# Fitting a nanobody to the helices of septicolysin

Helices hold their backbone polar groups in internal hydrogen bonds, so a binder must work mainly with their side chains. On this surface of the bacterial protein septicolysin, arginines and aspartates lie among leucines and alanines. The problem is to cover the nonpolar patches while giving the charged groups acceptable partners.

Target sequence: MKLAEALNLRADLNKRISQLRMRLLSNAKVQENDVPAEDPEDLITELNQCLIEFEEIIGRINTTNCKTFYNDMSITELLAKRDAMALKASILRDFLVSASEKIDRYSNKEIRILSTVDVRKFQIEVDKISKELRQLDTKLQELNWTTELL

Starting nanobody: QVQLQESGGGLVQAGGSLRLSCTVSGRTSDNYALGWFRQAAGKGREFVAAMFWISEATYHTDSVKGRFTISKDSAKNTMYLQMNSLKPEDTAVYYCAHADVNGFQFGKGDFSNWGQGTQVTVSS

Computed backbone of the complex, before any changes:
């Protein structure tokens, strides 16, 4: 099984568990002399089986991520780098929007609001980070399709 | 909570083009992906294309690769799907979807928060 297929199985199990939660809640109570549409014991049995599979697939995904390397970094470490780079890019883009906004003068009050930074210099840095992040995201997705689940 | 609004569907002849739009609003994480899925009559939803919002890295299913291009306008919080060389088999309801990537090893099955869909009909 490829790592990407394992991620899809994890997503499918999450959806099944969420549906089982809703089915259990819908069958928790009945009117006197009625029966539930589905037997809660059967739903709990199915839920337990889904949770066994879920525990197993998450464990195998995490093991695979820790033992698969690209350029001396595990997939686990590459994911951490991606998250940090994406957060930096997001914050710097928000900062540059704020530093670049034009502020009109108000008729009753004249207060100038000025940029604290060289916007052009920081835009170049943000573009560099974004390019590196795109390469990293592309590589992580390739690893998902080329890595065998351990 | 994330809200997605699709637009740009319609009727087009085979060989023609359409551009779909998906506008994002509401609360999102700092790092997310947007995807296009489609559902033909009597079939399940299938993945078409996706883009990581910050990095702009993209993916396409094999059947649309080279014909469909995904892009964005960050100022408008809008993702686009440019569909060229349309075929009758591209006829479907097209859905936009969202996935949180932050702190997460993302796969194609992790999309949620679907839009209402937009109909694309390709006549022969």
């Amino acid at each position: 099984m490829k790592l990407a297929e394992a991620l899809n199985l994890r997503a499918d199990l999450n959806k099944r568990i969420s549906q089982l939660r809703m089915r259990l809640l819908s069958n928790a109570k009945v009117q006197e002399n009625d029966v539930p549409a589905e037997d809660p014991e059967d739903l709990i049995t199915e839920l337990n089986q889904c949770l066994i599979e879920f525990e197993e697939i998450i464990g195998r995904i995490n093991t695979t991520n820790c033992k698969t390397f690209y350029n001396d970094m595990s997939i686990t470490e590459l994911l951490a780098k991606r998250d940090a780079m994406a957060l930096k890019a997001s914050i710097l883009r928000d900062f540059l929007v704020s530093a670049s906004e034009k502020i009109d003068r108000y008729s009753n009050k004249e207060i100038r609001i000025l940029s604290t930074v060289d916007v052009r210099k920081f835009q170049i840095e943000v573009d560099k980070i974004s390019k590196e992040l795109r390469q990293l995201d592309t590589k992580l997705q390739e690893l998902n399709w080329t890595t065998e689940l351990l | 909570q994330v809200q997605l609004q699709e637009s740009g569907g319609g009727l087009v002849q085979a060989g023609g083009s359409l551009r779909l739009s998906c506008t994002v609003s509401g609360r999102t994480s700092d790092n997310y992906a947007l995807g296009w899925f489609r559902q033909a009559a009597g079939k399940g939803r299938e993945f078409v294309a996706a883009m990581f919002w910050i990095s702009e890295a993209t993916y396409h299913t094999d059947s649309v690769k080279g014909r469909f291009t995904i892009s964005k306008d960050s100022a408008k919080n809008t993702m686009y799907l440019q569909m060229n060389s349309l075929k009758p088999e591209d006829t479907a309801v097209y859905y936009c979807a969202h996935a949180d990537v932050n702190g997460f090893q993302f796969g194609k099955g992790d999309f949620s928060n679907w839009g209402q869909g937009t109909q694309v009909t390709v006549s022969s």

Numbering is sequential along each chain, without an antibody numbering scheme. Structures and binding outcomes are all computed, and none is measured.

Initially, the binder's CDR1 loop meets target A86 and S90, while CDR2 spans target R93 and the stretch from L133 to Q141. CDR3 reaches target R10, R82 and D83, among others. Each design adds mutations to the best binder so far, the incumbent.

## A99V and K108P

For predicted binding, A99V with K108P is beneficial. Both lie in CDR3, and position 99 has no persistent target contact as either residue. K108 grazes target N8 and W145, whereas proline grazes only N8. These contacts do not explain the gain, though proline and branched valine may stiffen the loop. Both mutations enter the incumbent.

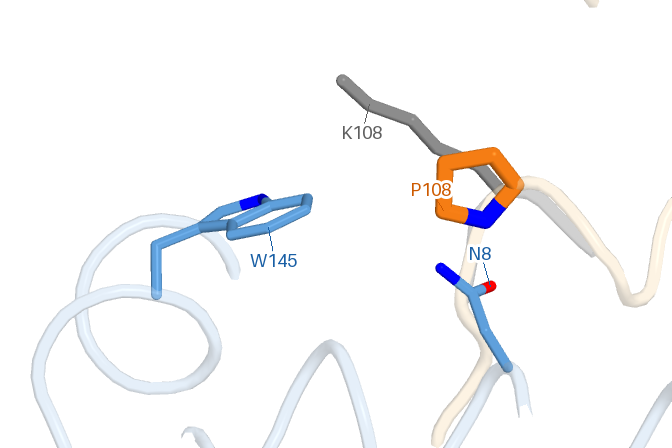
K108P beside target N8 and W145, with the old side chain gray, the new one orange and target residues blue. Each close-up shows one of several predicted models, with close polar atoms joined by dashes; only those that persist from model to model count as bonds in the text.

## N31E and S55Q

With N31E and S55Q, the binder is predicted to bind far less readily. In the incumbent, N31 rests against target A86, while S55 nestles by target L133 and R134 and hydrogen-bonds to target D137. Both replacements are longer and may overshoot these partners, but the variant cannot be placed reliably. It is dropped.

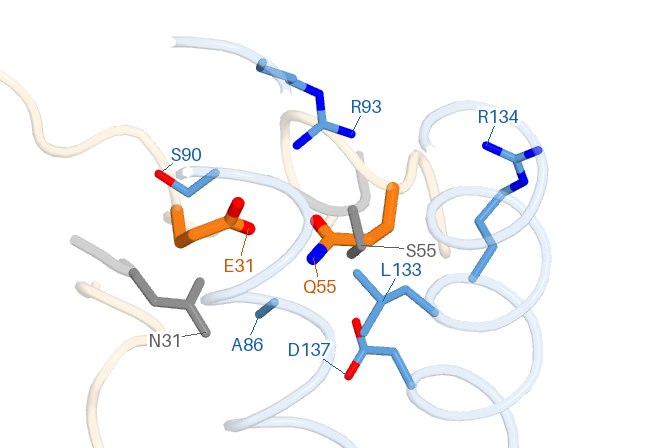
S55Q and N31E with target A86, L133, R134 and D137.

## F52R and I54A

Applied to the incumbent, F52R plus I54A strongly disfavors modelled binding. In CDR2, F52 covers target D137 and Q141, and I54 contacts target A86 and L133. Alanine offers less nonpolar surface, and arginine adds charge to an arginine-rich site. Either could hurt, although no dependable complex emerges. Neither is kept.

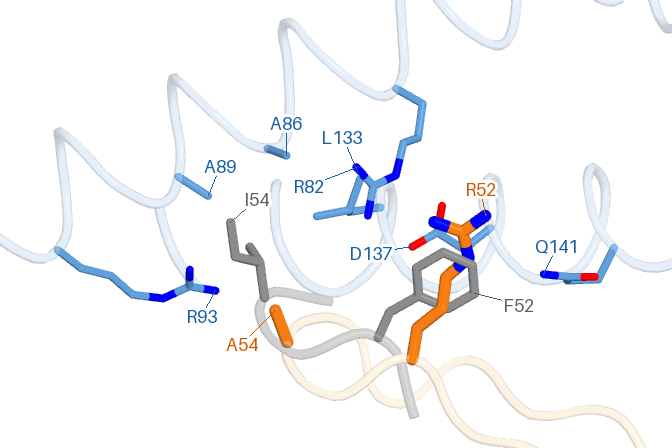
I54A and F52R with target A86, L133, D137 and Q141.

## A57I, Y59L and G109I

One would expect the A57I, Y59L and G109I variant to bind much more weakly. Beforehand, A57 lies against target R134, Y59 against target Q141, and the G109 backbone hydrogen-bonds to target N8 and K15. Branched aliphatic groups may suit these polar surroundings poorly, but the uncertain structure leaves the cause open. The incumbent stays.

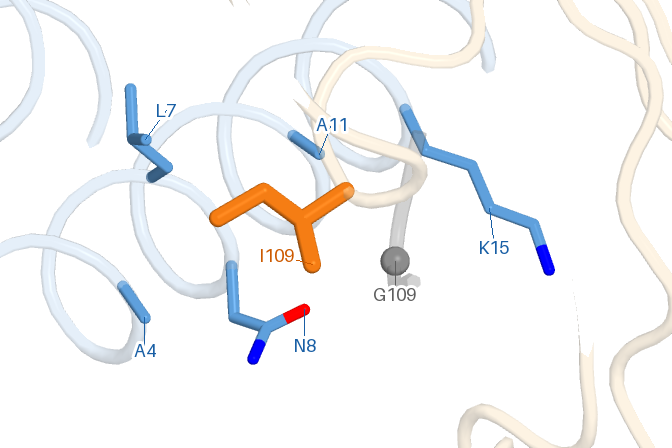
G109I near target N8, A11 and K15.

## N31W, E56Y and F106Y

Against the incumbent, N31W with E56Y and F106Y likely loses heavily on binding. E56 only brushes target R134, and F106 lightly meets target L7, R10, Q141 and N144. Tryptophan may be too large for the place N31 occupies beside target A86, though no trustworthy model confirms this. All three are discarded.

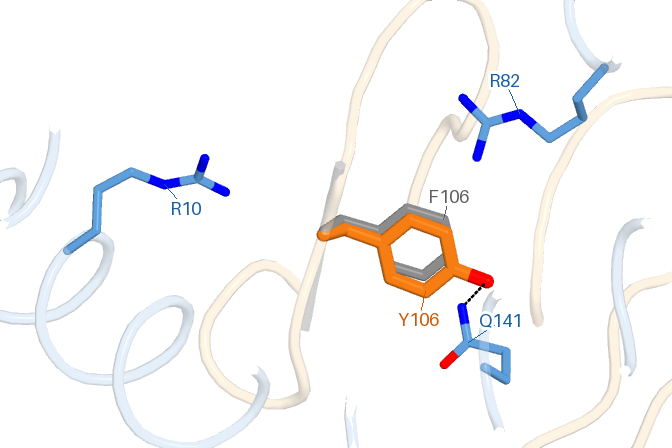
F106Y with target R10, R82 and Q141.

## N31F, G103N and F106K

Predicted affinity with N31F, G103N and F106K is severely compromised. A ring again replaces N31 beside target A86, and position 106 trades its ring for a charge. G103, whose backbone hydrogen-bonds to target D83, gains a side chain that could restrict the loop. With no settled binding mode, the causes cannot be separated, and the design is dropped.

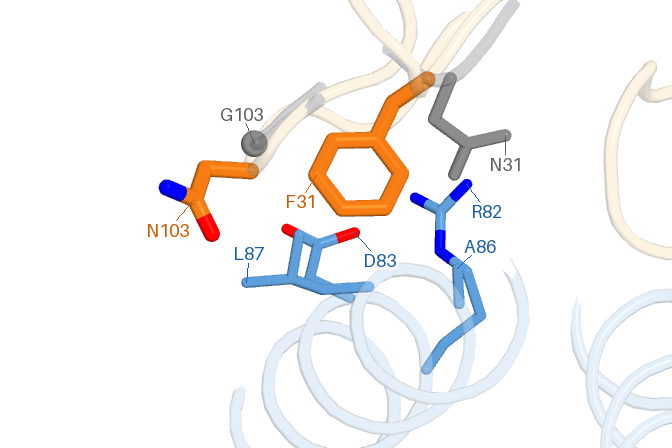
N31F and G103N near target D83 and A86.

## F52V, S55D and F106W

The combination F52V, S55D and F106W benefits predicted binding. W106 lies against target Q141 and hydrogen-bonds to it through the backbone, where phenylalanine made only glancing contact. V52 gives up most of the old ring's contact with target D137 and Q141.

D55 keeps the backbone bond to target R134, whose charge should suit it, but replaces serine's hydrogen bond to target D137 with a like-charge encounter. Elsewhere, binder D30 settles against target S90, and binder K72 no longer sits close to the similarly charged target R93. No single mutation can take the credit, and all three are carried forward.

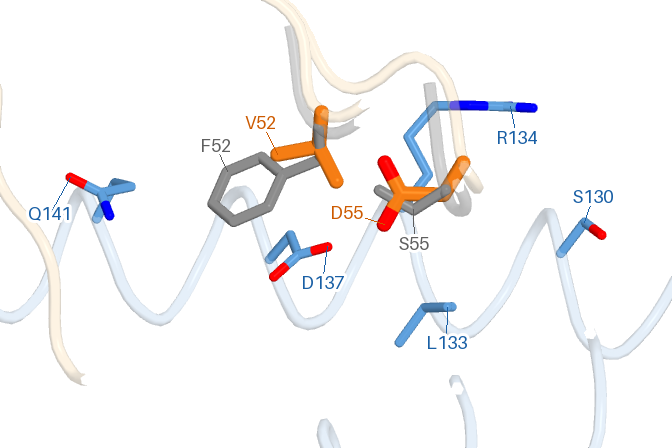
S55D and F52V with target L133, R134, D137 and Q141.

## I54V and D55Y

With I54V and D55Y, the binder is predicted to bind about as before. Valine keeps the backbone bond to target R93 but loses isoleucine's contact with target A86, A89 and S90. Tyrosine reaches target A86 and S130 and hydrogen-bonds to target D137. The gain at one position may offset the loss at the other. The incumbent stands.

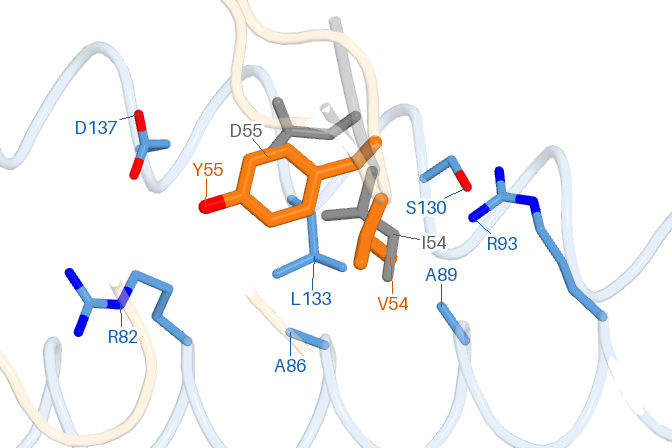
D55Y and I54V with target A86, R93, S130 and D137.

## V101I and P108E

Together, V101I and P108E are roughly neutral for modelled binding. I101 retains the backbone bond to target R82 but loses valine's close fit against it. E108 gains a backbone bond to target N8, while binder W106 loses its bond to target Q141. These exchanges appear to balance, and neither mutation is adopted.

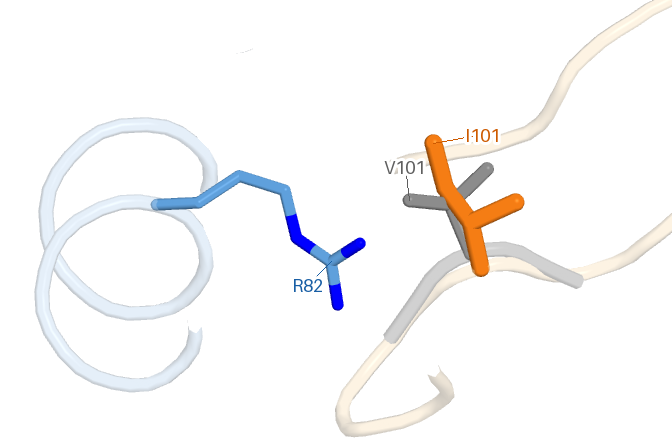
V101I beside target R82.

## E56S, N102D and G103L

One would expect the E56S, N102D and G103L variant to bind far more weakly. Position 56 still just skims target R134. D102 brings negative charge near target D83, and L103 presses against that same aspartate while keeping its backbone bond. Binder D30 and N31 lose their contacts with target S90 and A86, although N31 gains a bond to target R82. Repulsion and crowding at D83 plausibly shift the binder. The design is discarded.

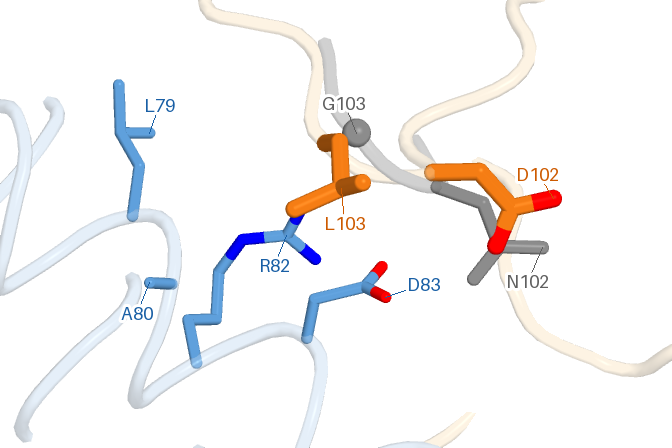
G103L and N102D near target R82 and D83.

## D55K and G109A

D55K with G109A likely loses to the incumbent by a wide margin. Lysine could pair with target D137, but it also puts a long, positive side chain beside target R134. G109 only skims target N8, A11 and K15. The variant has no reliable placement, so repulsion from R134 remains a conjecture, and neither mutation is kept.

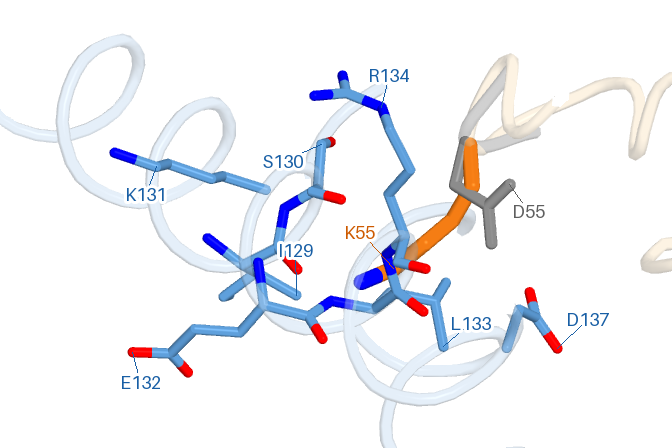
D55K laid onto the earlier design's pose, near target L133, R134 and D137.

## D30Q and A57W

Predicted affinity with D30Q and A57W is essentially unaltered. Q30 loses aspartate's hydrogen bond to target S90 but adds contact with target L87. W57 extends from target R134 across D137, T138 and Q141, hydrogen-bonding to T138. There is evidently room for a large ring, yet the wider interface brings no net gain. The incumbent remains.

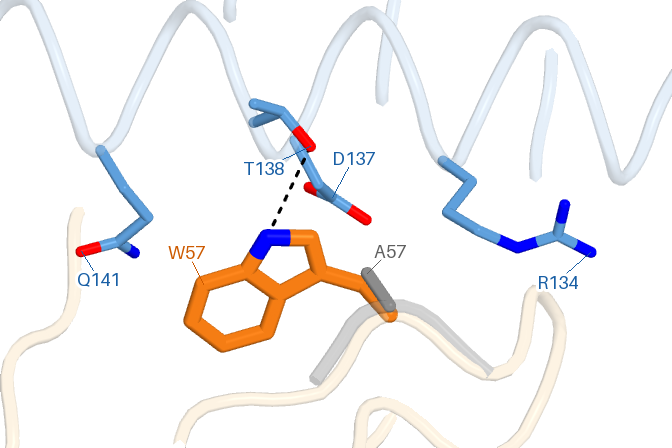
A57W with target R134, D137, T138 and Q141.

## Y59H and N102K

For modelled binding, Y59H with N102K is largely inconsequential. Histidine stays against target Q141 but loses tyrosine's hydrogen bond to the backbone of target D137. Lysine might seem a natural partner for target D83, yet like asparagine it only grazes that residue and forms no salt bridge. Both are set aside.

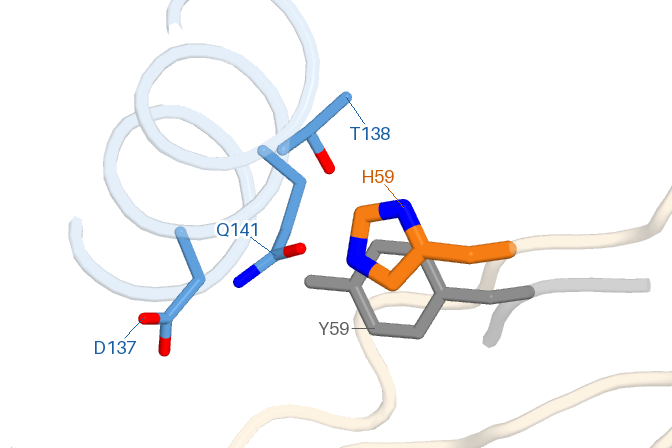
Y59H near target D137, T138 and Q141.

## D55S, Y59F and G109Y

Carrying D55S, Y59F and G109Y, the binder is predicted to bind much as before. Serine restores the hydrogen bond to target D137. F59 lacks the hydroxyl that bonded to that residue's backbone, but contacts target T138 and Q141. Y109 rests against target N8, so glycine is not obligatory there. The tie also suggests that aspartate is dispensable at 55. The incumbent is retained.

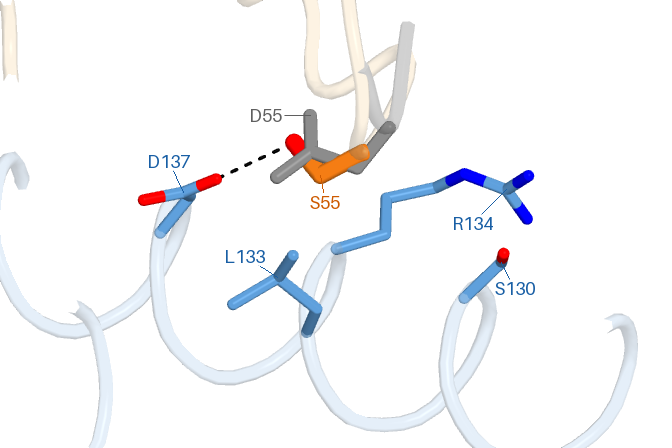
D55S with target S130, L133, R134 and D137.

## I54K, D55Q and F104L

Applied to the incumbent, I54K, D55Q and F104L disfavor predicted binding. K54 loses the fit against target A86 and A89 and the backbone bond to target R93, perhaps repelled by its charge. Q55 keeps the backbone bond to target R134 but no longer lies against it. L104 loses the ring's contact with target R10. Any of these losses could contribute, and the design is dropped.

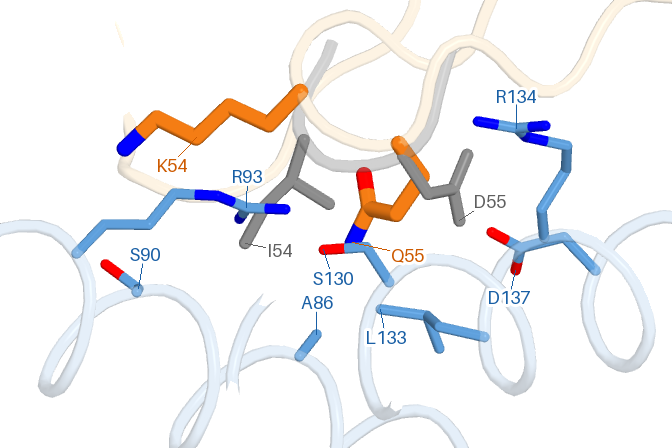
D55Q and I54K with target A86, R93, L133 and R134.

## F104L and W106L

One would expect the F104L and W106L variant to bind more weakly. The leucines preserve the backbone bonds to target R82 and Q141, but lose the rings' contacts with target R10 and Q141. Binder V101 also loses its hold on target R82. Flat aromatic faces probably suit arginine and glutamine side chains better than leucine does. The incumbent keeps both rings.

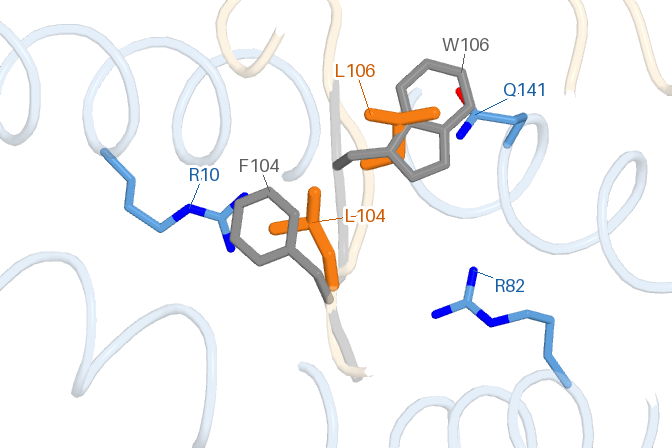
W106L and F104L with target R10, R82 and Q141.

## I54N, G103R and P108S

Against the incumbent, I54N with G103R and P108S likely loses heavily. Asparagine puts a polar group where isoleucine covers target A86 and A89. Arginine could pair with target D83 but adds bulk near target R82, and serine frees the backbone that proline constrained. No credible complex is available to test these explanations, and none of the mutations survives.

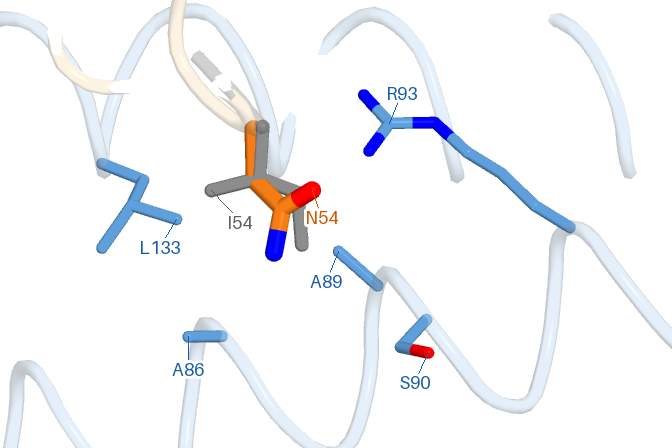
I54N laid onto the earlier design's pose, near target A86, A89 and R93.

## N31L, I54V and F104Y

Predicted affinity with N31L, I54V and F104Y is severely compromised, and the variant's position on the target is uncertain. Valine at 54 appeared in an earlier tie, though tyrosine at 55 may have compensated there. Suspicion also falls on leucine beside target A86 and on the added hydroxyl near target R10. The incumbent is unchanged.

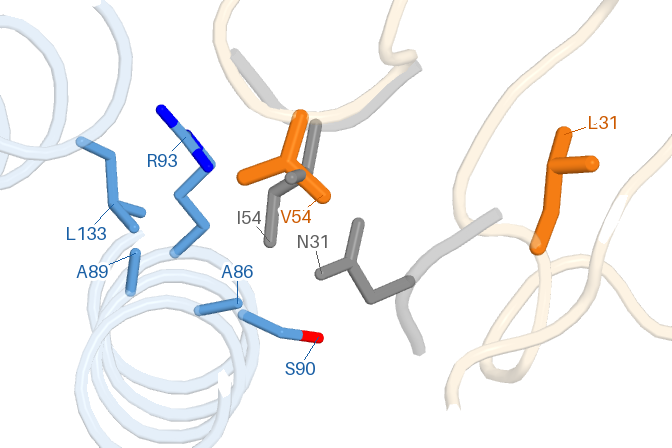
I54V and N31L with target A86, A89, S90 and R93.

## The final design

The best design carries F52V, S55D, A99V, F106W and K108P. It is predicted to bind far better than the starting nanobody, and its interface is modelled with confidence.

Final nanobody: QVQLQESGGGLVQAGGSLRLSCTVSGRTSDNYALGWFRQAAGKGREFVAAMVWIDEATYHTDSVKGRFTISKDSAKNTMYLQMNSLKPEDTAVYYCAHVDVNGFQWGPGDFSNWGQGTQVTVSS

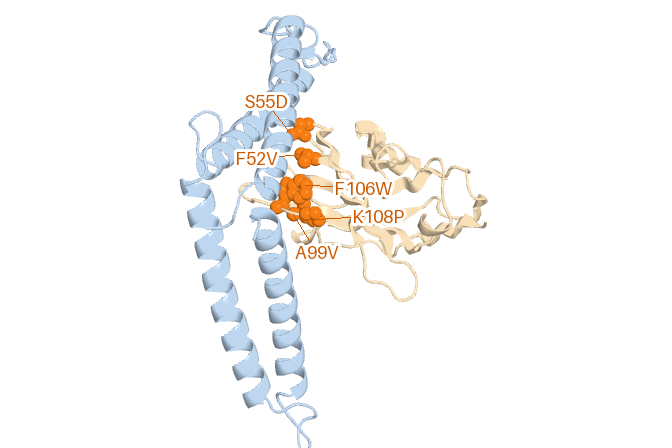
The whole final complex, with the target pale blue, the binder pale orange and side chains that differ from the start as orange spheres.

## What this target wants

The predictions favor a CDR3 that offers backbone hydrogen bonds to target R82 and D83, with aromatic side chains at 104 and 106 against target R10 and Q141. Binder Q105 hydrogen-bonds to target R10, N65 and N144, and binder D110 forms a salt bridge with target R10. Neither was varied, so their importance is inferred from structure alone.

In CDR2, the predictions favor nonpolar isoleucine at 54, over target A86 and A89. Position 55 accommodates aspartate, serine or tyrosine beside target R134, while glutamine and lysine appear only in losing designs. Position 57 has room for tryptophan, and 59 accepts several rings against target Q141.

Every design that replaces binder N31 or G103 is predicted to be far worse, though always with other mutations present, so both are best left alone. The predictions also argue against putting negative charge beside target D83, putting positive charge near target R93 or R134, and exchanging both CDR3 rings for leucine.